The target was a GNAT family N-acetyltransferase from Rhodobacterales, possibly one domain of the full protein. The site spanned helices, strands and loops, and mixed hydrophobic side chains with charged ones.

Target sequence: MAEIVVTDPTSLDAGKIGAILSEHVDMTEWHPRVHSRAEEIHFASRMIALGWVRVARLDGAVIGFLACDRHDIVALYIHSGAQRQGVGKTLMLDAKQSKAHLTAWSYAQNIQAQNFYQSEGFTEDHRTDGCQNDLKLPDIKYTWNHNT

Starting antibody Fv: VH: DVQLQESGPSLVKPSQTLSLTCSVTGDYLSLLYASWIRKFPGNRLEYMGYVRVFGRKLYNPSLKSRISITRDTSKNQYYLDLNSVTTEDTATYYCANLAEWYWGQGTLVTVSA VL: DIVLTQSPATLSVTPGNSVSLSCRASQSVENGLHWYQQKSHESPRLLIKAAKKLESGIPSRFSGSGSGTDFTLSINSVETEDFGMYFCQQYYNLPVTFGGGTKLEIK

Structure prediction before any mutation:
């Protein structure tokens, strides 16, 4: 009976959002840790304050989030225990409601993210060798247009 | 309140690298966008580039081969390096956080032989 | 690059009169257009964000209008402290670009 609900976060959600990001970094072998856990909570707090963040909730618990600055998806992360339950699609549908287009970046090593963006109607714009990101890993820019 | 302050040389010779520091106070590295902007004589503003939260950097294509923006979270600072400068790089340089609309005071850098 | 064209380049006004400053974008920036004031020897000061949203601490005589490609900054009853440079900025697309500015000066 539990339904996934997308809401605005409160400032008290910053810890939960930061924890989801930290868990992803800790569990992903190819993803080196660049920021401390405290820094990740601080980033969550700042993104909430700027109105970038929407959270997915199940039974009141935050199980995922999407942060979007203008039309650029800055972050999209799902709690490991909530994978494959349509949380990502639900957050993406919420983001699409008011946008003419969206952009996102994914590391080339992240095949799951690539498959997700393709399934959500994104198309590849171009790739880089990663010299312009903190991890120095090859990445891919994706775009989505509302009138596809 | 967050405050940004530029520091570095006021005079650089052609062909050298211009190196500036932006010091951030009033918050620990809260910069979702750490950027540099310059104002040329004649009041034209140019966005130079940024480092964003989660590591994405983007540089103005006109500067792409010459510019590097880096940060050091332990010092609460970020930096501009602009290689191979010419007299056309003479400008007032600002550090800025465009996500939260903070601007530094600006520092005039003159490129002259 | 998105070009922002501001007009007029210079606007002379007697204090107490109202003025409007124009910014036109070479392609739609939706509401991603911001207005700044810069006085001599000062850093830019944000006035209006997202075309119409008055920044906290900015007097209500300032207002913004427009969307897409045509934007206007209005100053109702100009005061002597309002003289200086005004410029528009977009960050709808990268690179971020600025208008050439309008100088507001005393008549």
């Amino acid at each position: 009976m539990a339904e996934i609900v997308v809401t605005d976060p409160t400032s008290l959600d910053a810890g939960k959002i930061g924890a989801i990001l930290s868990e992803h970094v800790d569990m992903t072998e190819w993803h080196p840790r660049v920021h401390s856990r405290a820094e990740e909570i601080h980033f969550a707090s700042r993104m909430i304050a700027l109105g970038w963040v929407r959270v997915a909730r199940l039974d009141g618990a935050v199980i995922g989030f999407l942060a979007c600055d203008r039309h650029d998806i800055v972050a999209l992360y799902i709690h490991s225990g909530a994978q494959r339950q349509g949380v990502g699609k639900t957050l993406m549908l919420d983001a699409k409601q008011s946008k003419a287009h969206l952009t996102a970046w994914s590391y080339a090593q992240n095949i799951q993210a690539q498959n997700f963006y393709q399934s959500e109607g994104f198309t590849e714009d171009h790739r880089t060798d990663g010299c312009q990101n903190d991890l120095k890993l090859p990445d891919i820019k994706y775009t989505w247009n509302h009138n596809t | 309140d967050v405050q940004l302050q530029e520091s570095g040389p006021s005079l650089v010779k052609p062909s050298q690298t211009l190196s500036l520091t932006c010091s951030v106070t009033g918050d620990y590295l809260s910069l979702l966008y750490a950027s540099w902007i310059r104002k040329f004589p004649g009041n034209r503003l140019e966005y130079m580039g940024y480092v964003r939260v989660f590591g994405r950097k983007l540089y103005n294509p006109s500067l792409k081969s010459r510019i590097s923006i880096t940060r050091d979270t332990s010092k609460n600072q970020y930096y501009l390096d602009l290689n191979s400068v010419t007299t056309e790089d003479t400008a007032t340089y600002y550090c800025a956080n465009l996500a939260e609309w903070y601007w530094g005071q600006g520092t005039l850098v003159t490129v002259s032989a | 690059d998105i070009v922002l064209t501001q007009s007029p380049a210079t606007l002379s006004v007697t204090p107490g009169n109202s003025v409007s400053l124009s910014c036109r974008a070479s392609q739609s920036v939706e509401n991603g257009l911001h207005w700044y004031q810069q006085k001599s020897h000062e850093s830019p000061r944000l006035l209006i964000k997202a075309a119409k949203k008055l920044e906290s601490g900015i007097p209500s005589r300032f207002s913004g209008s427009g969307s897409g490609t045509d934007f206007t900054l209005s100053i109702n009853s100009v005061e002597t402290e309002d003289f200086g440079m005004y410029f528009c900025q977009q960050y709808y697309n990268l690179p971020v670009t600025f208008g050439g500015g309008t100088k507001l000066e005393i008549k």

All structures were modeled, and the effects on binding are estimates that have not been tested by experiment. Binder residues are labeled HC (heavy chain) or LC (light chain), and unlabeled residues belong to the target. Numbering is sequential along each chain.

## Candidate 1: HC F54M

HC Phe54, in CDR-H2, packed against Leu21, Met47, Val74 and Ala75. The F54M edit was predicted to reduce binding and was not kept. Methionine retained only Leu21, and HC Leu32 lost Met47 and Trp52. A flexible chain probably filled this hydrophobic pocket less well than a ring.

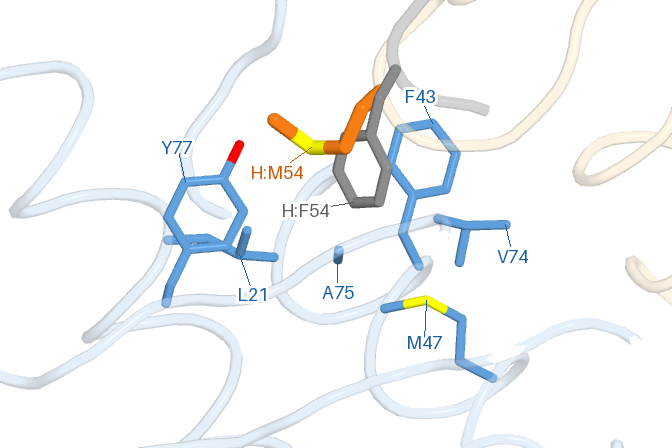
HC F54M with Leu21, Met47, Val74 and Ala75, showing the old side chain in gray, the new one in orange and target residues in blue. These views use one predicted model apiece and draw its polar contacts as dashes; the text follows the consensus of the predictions, so the two can differ.

## Candidate 2: HC D27Q

HC Asp27, in CDR-H1, grazed His42 and Arg46. The computed consequence of D27Q was largely preserved binding, and the working design stood. Glutamine made no stable contact, and hydrogen bonds from HC Thr73 to Glu39 and LC Tyr92 to His71 disappeared. The acid appeared dispensable in this background.

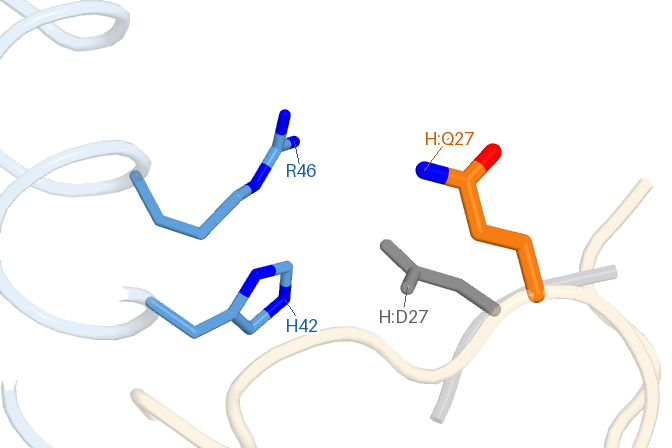
HC D27Q with His42 and Arg46.

## Candidate 3: HC A99L

HC Ala99, in CDR-H3, lay in marginal contact with Leu50 and Trp52. The A99L substitution lowered predicted affinity and was set aside. Leucine packed against Trp52, and HC Leu29 reached His42, but HC Leu32 lost Met47 and Trp52 while HC Tyr33 stopped packing against Asp69. The added bulk may have displaced these neighbors.

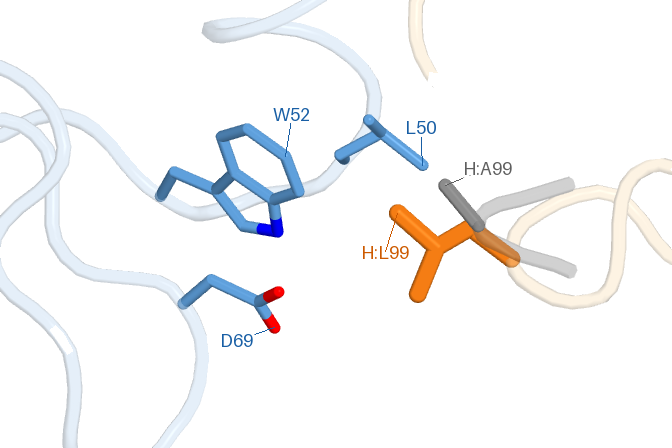
HC A99L with Leu50, Trp52 and Asp69.

## Candidate 4: HC Y28F

HC Tyr28, in CDR-H1, only brushed His42. With Y28F, modeled affinity was neither clearly raised nor lowered, and the edit was not adopted. Phenylalanine had no persistent target contact, and contacts elsewhere showed both gains and a loss. The hydroxyl seemed to contribute little.

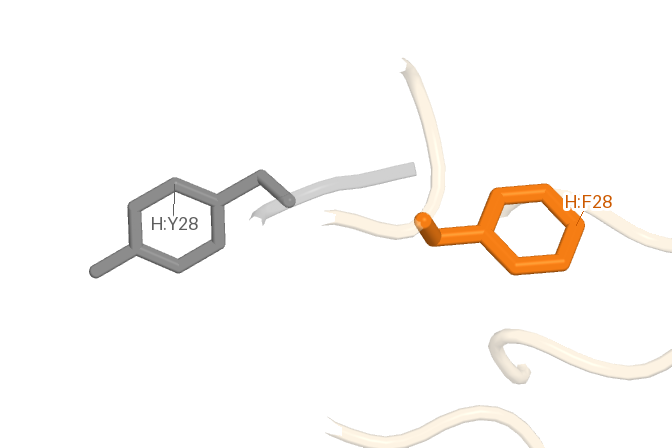
HC Y28F, with no target residue near enough to be drawn.

## Candidate 5: HC F54N

The F54N edit replaced the HC ring seated among Leu21, Met47, Val74 and Ala75. Predicted association was strongly disfavored relative to the working design, which was retained. The complex could not be modeled with confidence, so no new contacts could be assigned. Together with the methionine result, this suggested a need for a large nonpolar group, which a small polar amide cannot supply.

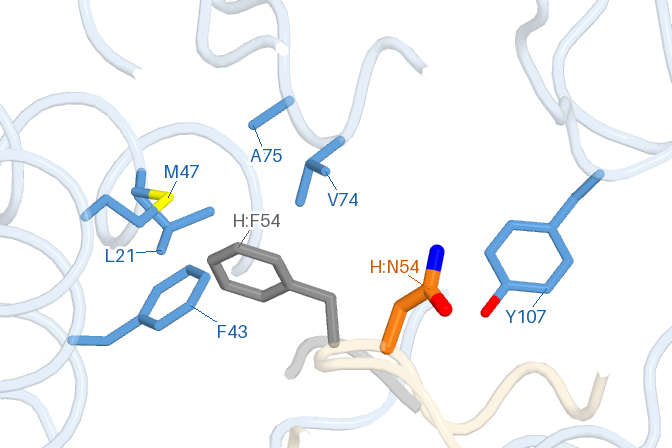
HC F54N with Leu21, Met47, Val74 and Ala75.

## Candidate 6: HC L31F

HC Leu31, in CDR-H1, had no consistent contact with the target. The L31F variant's predicted grip was tighter, and it became the working design. Phenylalanine only skimmed Phe43, while LC Tyr91 lost its packing against Arg70 and LC Tyr92 its backbone hydrogen bond to His71. These contacts did not explain the gain, although the ring may have supported the loop's shape.

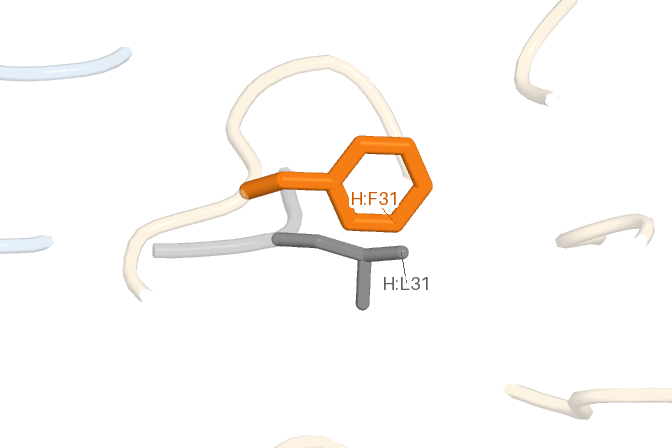
HC L31F, with no target residue near enough to be drawn.

## Candidate 7: HC F31I

The newly introduced HC Phe31 lightly touched Phe43. The F31I edit was predicted to reduce binding, so phenylalanine stayed. Isoleucine made no lasting contact, and HC Leu32 shifted from Leu50 to Phe43. Both aliphatic residues tested here ranked below phenylalanine, suggesting that hydrophobicity alone was insufficient.

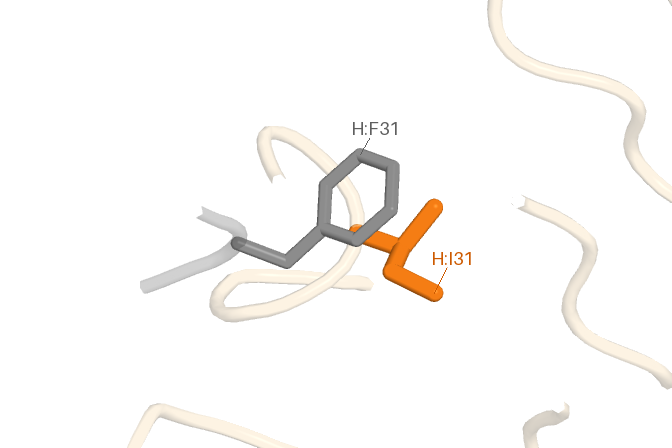
HC F31I, with no target residue near enough to be drawn.

## Candidate 8: HC L32W

HC Leu32, in CDR-H1, nestled against Arg46, Met47, Leu50 and Trp52. The computed consequence of L32W was greatly weakened binding, and the edit was dropped. Tryptophan held no stable contact, and HC Phe54 lost Met47. New interactions elsewhere, including a salt bridge from HC Asp27 to Arg46, did not compensate. The indole was probably too large for the space leucine had filled.

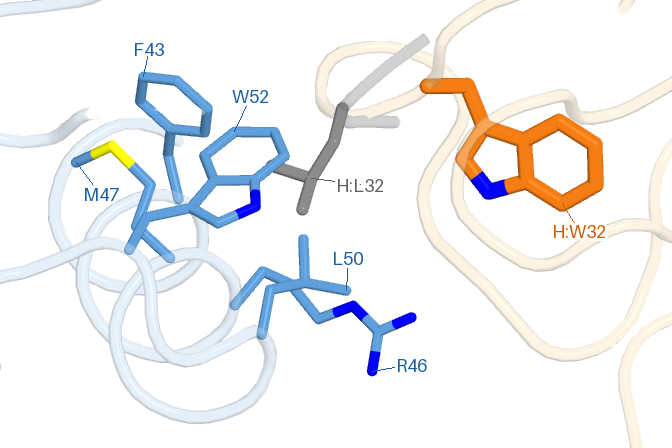
HC L32W with Arg46, Met47, Leu50 and Trp52.

## Candidate 9: HC L58F

HC Leu58, in CDR-H2, made glancing contact with Gln132. The L58F substitution enhanced predicted affinity and was carried forward. Phenylalanine likewise only grazed Gln132, and LC Tyr91 lost a hydrogen bond to Asp69. However, HC Lys57 no longer sat close to Lys136, so the gain may have come indirectly from reduced repulsion between like charges.

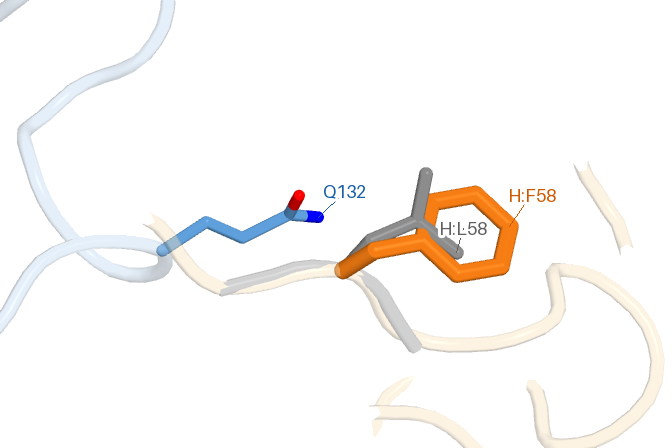
HC L58F with Gln132.

## Candidate 10: HC F58R

HC Phe58 sat just within reach of Gln132. With F58R, modeled affinity was sharply lowered, and phenylalanine was retained. Arginine packed against Trp105, but HC Arg56 lost a hydrogen bond to the Gln132 backbone, and HC Lys57 again approached Lys136. Further positive charge beside HC Arg56 and HC Lys57 probably unsettled an already basic loop.

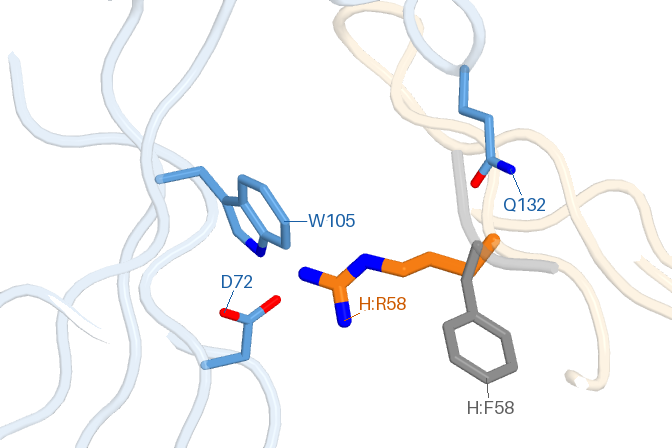
HC F58R with Asp72, Trp105 and Gln132.

## Candidate 11: HC R52H

HC Arg52, in CDR-H2, formed a salt bridge with Asp72. For the binder carrying R52H, predicted association was disfavored, and the working design was unchanged. Histidine merely brushed Val74, and HC Phe54 lost Ala75, although HC Ser30 and HC Val53 gained backbone hydrogen bonds to Arg46 and His35, respectively. Being shorter and mostly uncharged, histidine was probably unable to replace the ion pair.

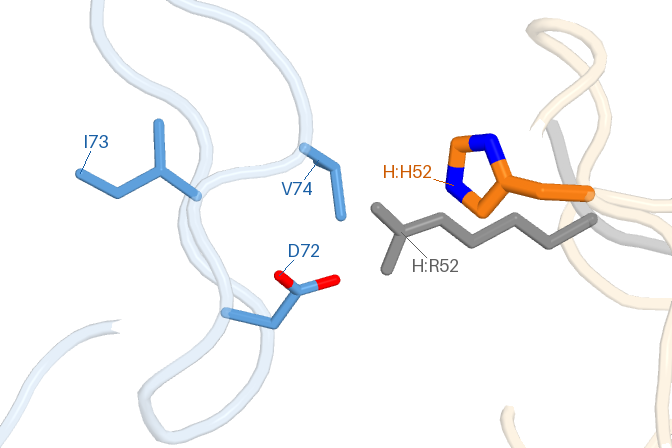
HC R52H with Asp72, Ile73 and Val74.

## Candidate 12: LC Y92E

LC Tyr92, in CDR-L3, rested against His101. The Y92E variant's predicted grip was about as tight as before, and the edit was not taken up. Glutamate made only faint contact with Arg70 and His71, forming no salt bridge, while HC Lys57 gained packing against Asp134. The tyrosine's contact appeared to be peripheral.

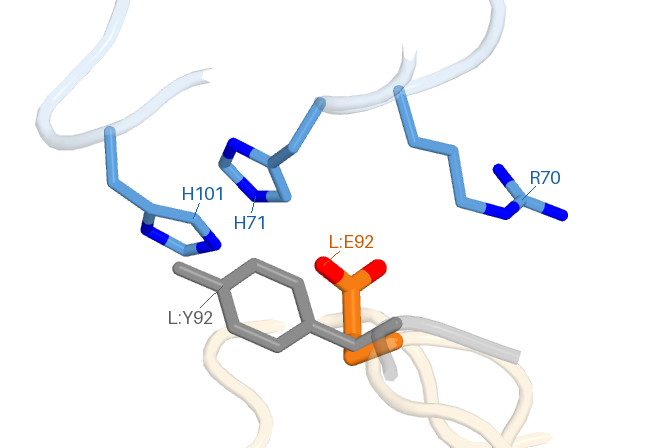
LC Y92E with Arg70, His71 and His101.

## Candidate 13: HC K57I

HC Lys57, in CDR-H2, shared a backbone-to-backbone hydrogen bond with Gln132 and packed against Gln132 and Asn133. The K57I edit was predicted to enhance binding and joined the working design. Isoleucine kept these interactions and added packing against Asp134. Its β-branched side chain may have favored an extended backbone for pairing with this loop, while removing any residual repulsion from Lys136.

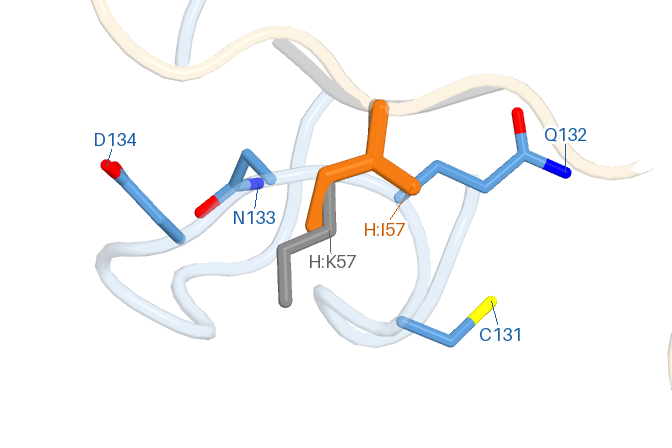
HC K57I with Gln132, Asn133 and Asp134.

## Candidate 14: HC Y33Q

HC Tyr33, in CDR-H1, packed against Trp52 and hydrogen-bonded to Asp69. The computed consequence of Y33Q was roughly preserved binding, and tyrosine remained. Glutamine had no stable contact. HC Ser30 took over the Glu39 hydrogen bond from HC Thr73, which now packed against His35, and HC Leu32 moved from Leo50's side of the helix to Phe43. This rearrangement may have offset the lost contacts.

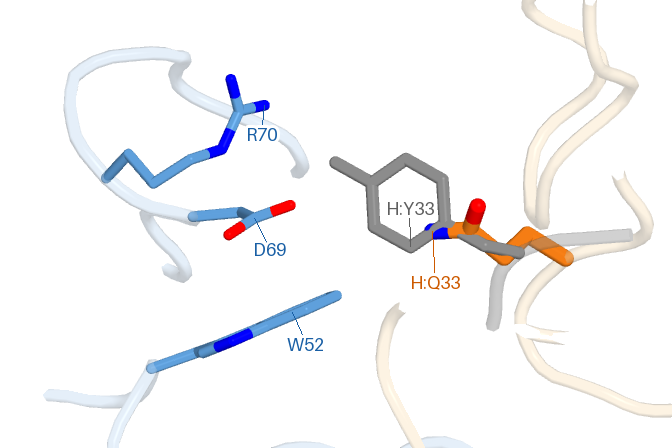
HC Y33Q with Trp52, Asp69 and Arg70.

## Candidate 15: HC A99L

HC Ala99 still only grazed Leu50 and Trp52 in the updated working design. Here the A99L substitution reduced predicted affinity, as it had earlier, and was discarded. Leucine again packed against Trp52, and LC Tyr92 gained a backbone hydrogen bond to Arg70, but HC Glu100 lost Leu50. In both backgrounds, the larger side chain appeared to gain its contact at a neighbor's expense.

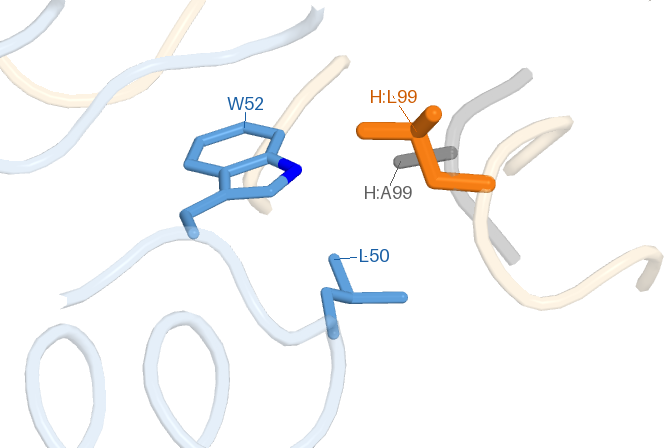
HC A99L with Leu50 and Trp52.

## Final design

The best design was candidate 13, which combined HC L31F, L58F and K57I. It was predicted to bind far better than the starting design, and its interface was modeled with confidence.

Final sequence: VH: DVQLQESGPSLVKPSQTLSLTCSVTGDYLSFLYASWIRKFPGNRLEYMGYVRVFGRIFYNPSLKSRISITRDTSKNQYYLDLNSVTTEDTATYYCANLAEWYWGQGTLVTVSA VL: DIVLTQSPATLSVTPGNSVSLSCRASQSVENGLHWYQQKSHESPRLLIKAAKKLESGIPSRFSGSGSGTDFTLSINSVETEDFGMYFCQQYYNLPVTFGGGTKLEIK

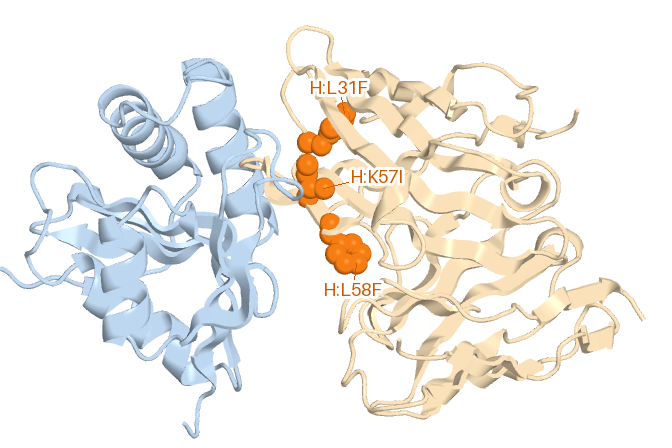
The final complex, with the target in pale blue, the binder in pale orange and side chains that differ from the start as orange spheres.

## What the predictions favored

The heavy chain carried most of the interface. The predictions favored phenylalanine at HC 54 for the pocket of Leu21, Met47, Val74 and Ala75, leucine at HC 32 against Arg46, Leu50 and Trp52, and arginine at HC 52 opposite Asp72. Salt bridges from HC Arg56 to Asp139, HC Arg71 to Asp134 and HC Glu100 to Arg46 were also present, but were not probed by edits.

Along the Gln132–Asp134 loop, the models favored backbone pairing through HC Gly55 and HC 57, with isoleucine preferred over lysine at the latter. Phenylalanine was preferred at HC 31 and HC 58 despite little direct contact. The edits tested at HC 27, HC 28, HC 33 and LC 92 made little predicted difference.

The predictions argued against a flexible or small polar side chain at HC 54, added bulk at HC 32 or HC 99, loss of the positive charge at HC 52, and added positive charge at HC 58.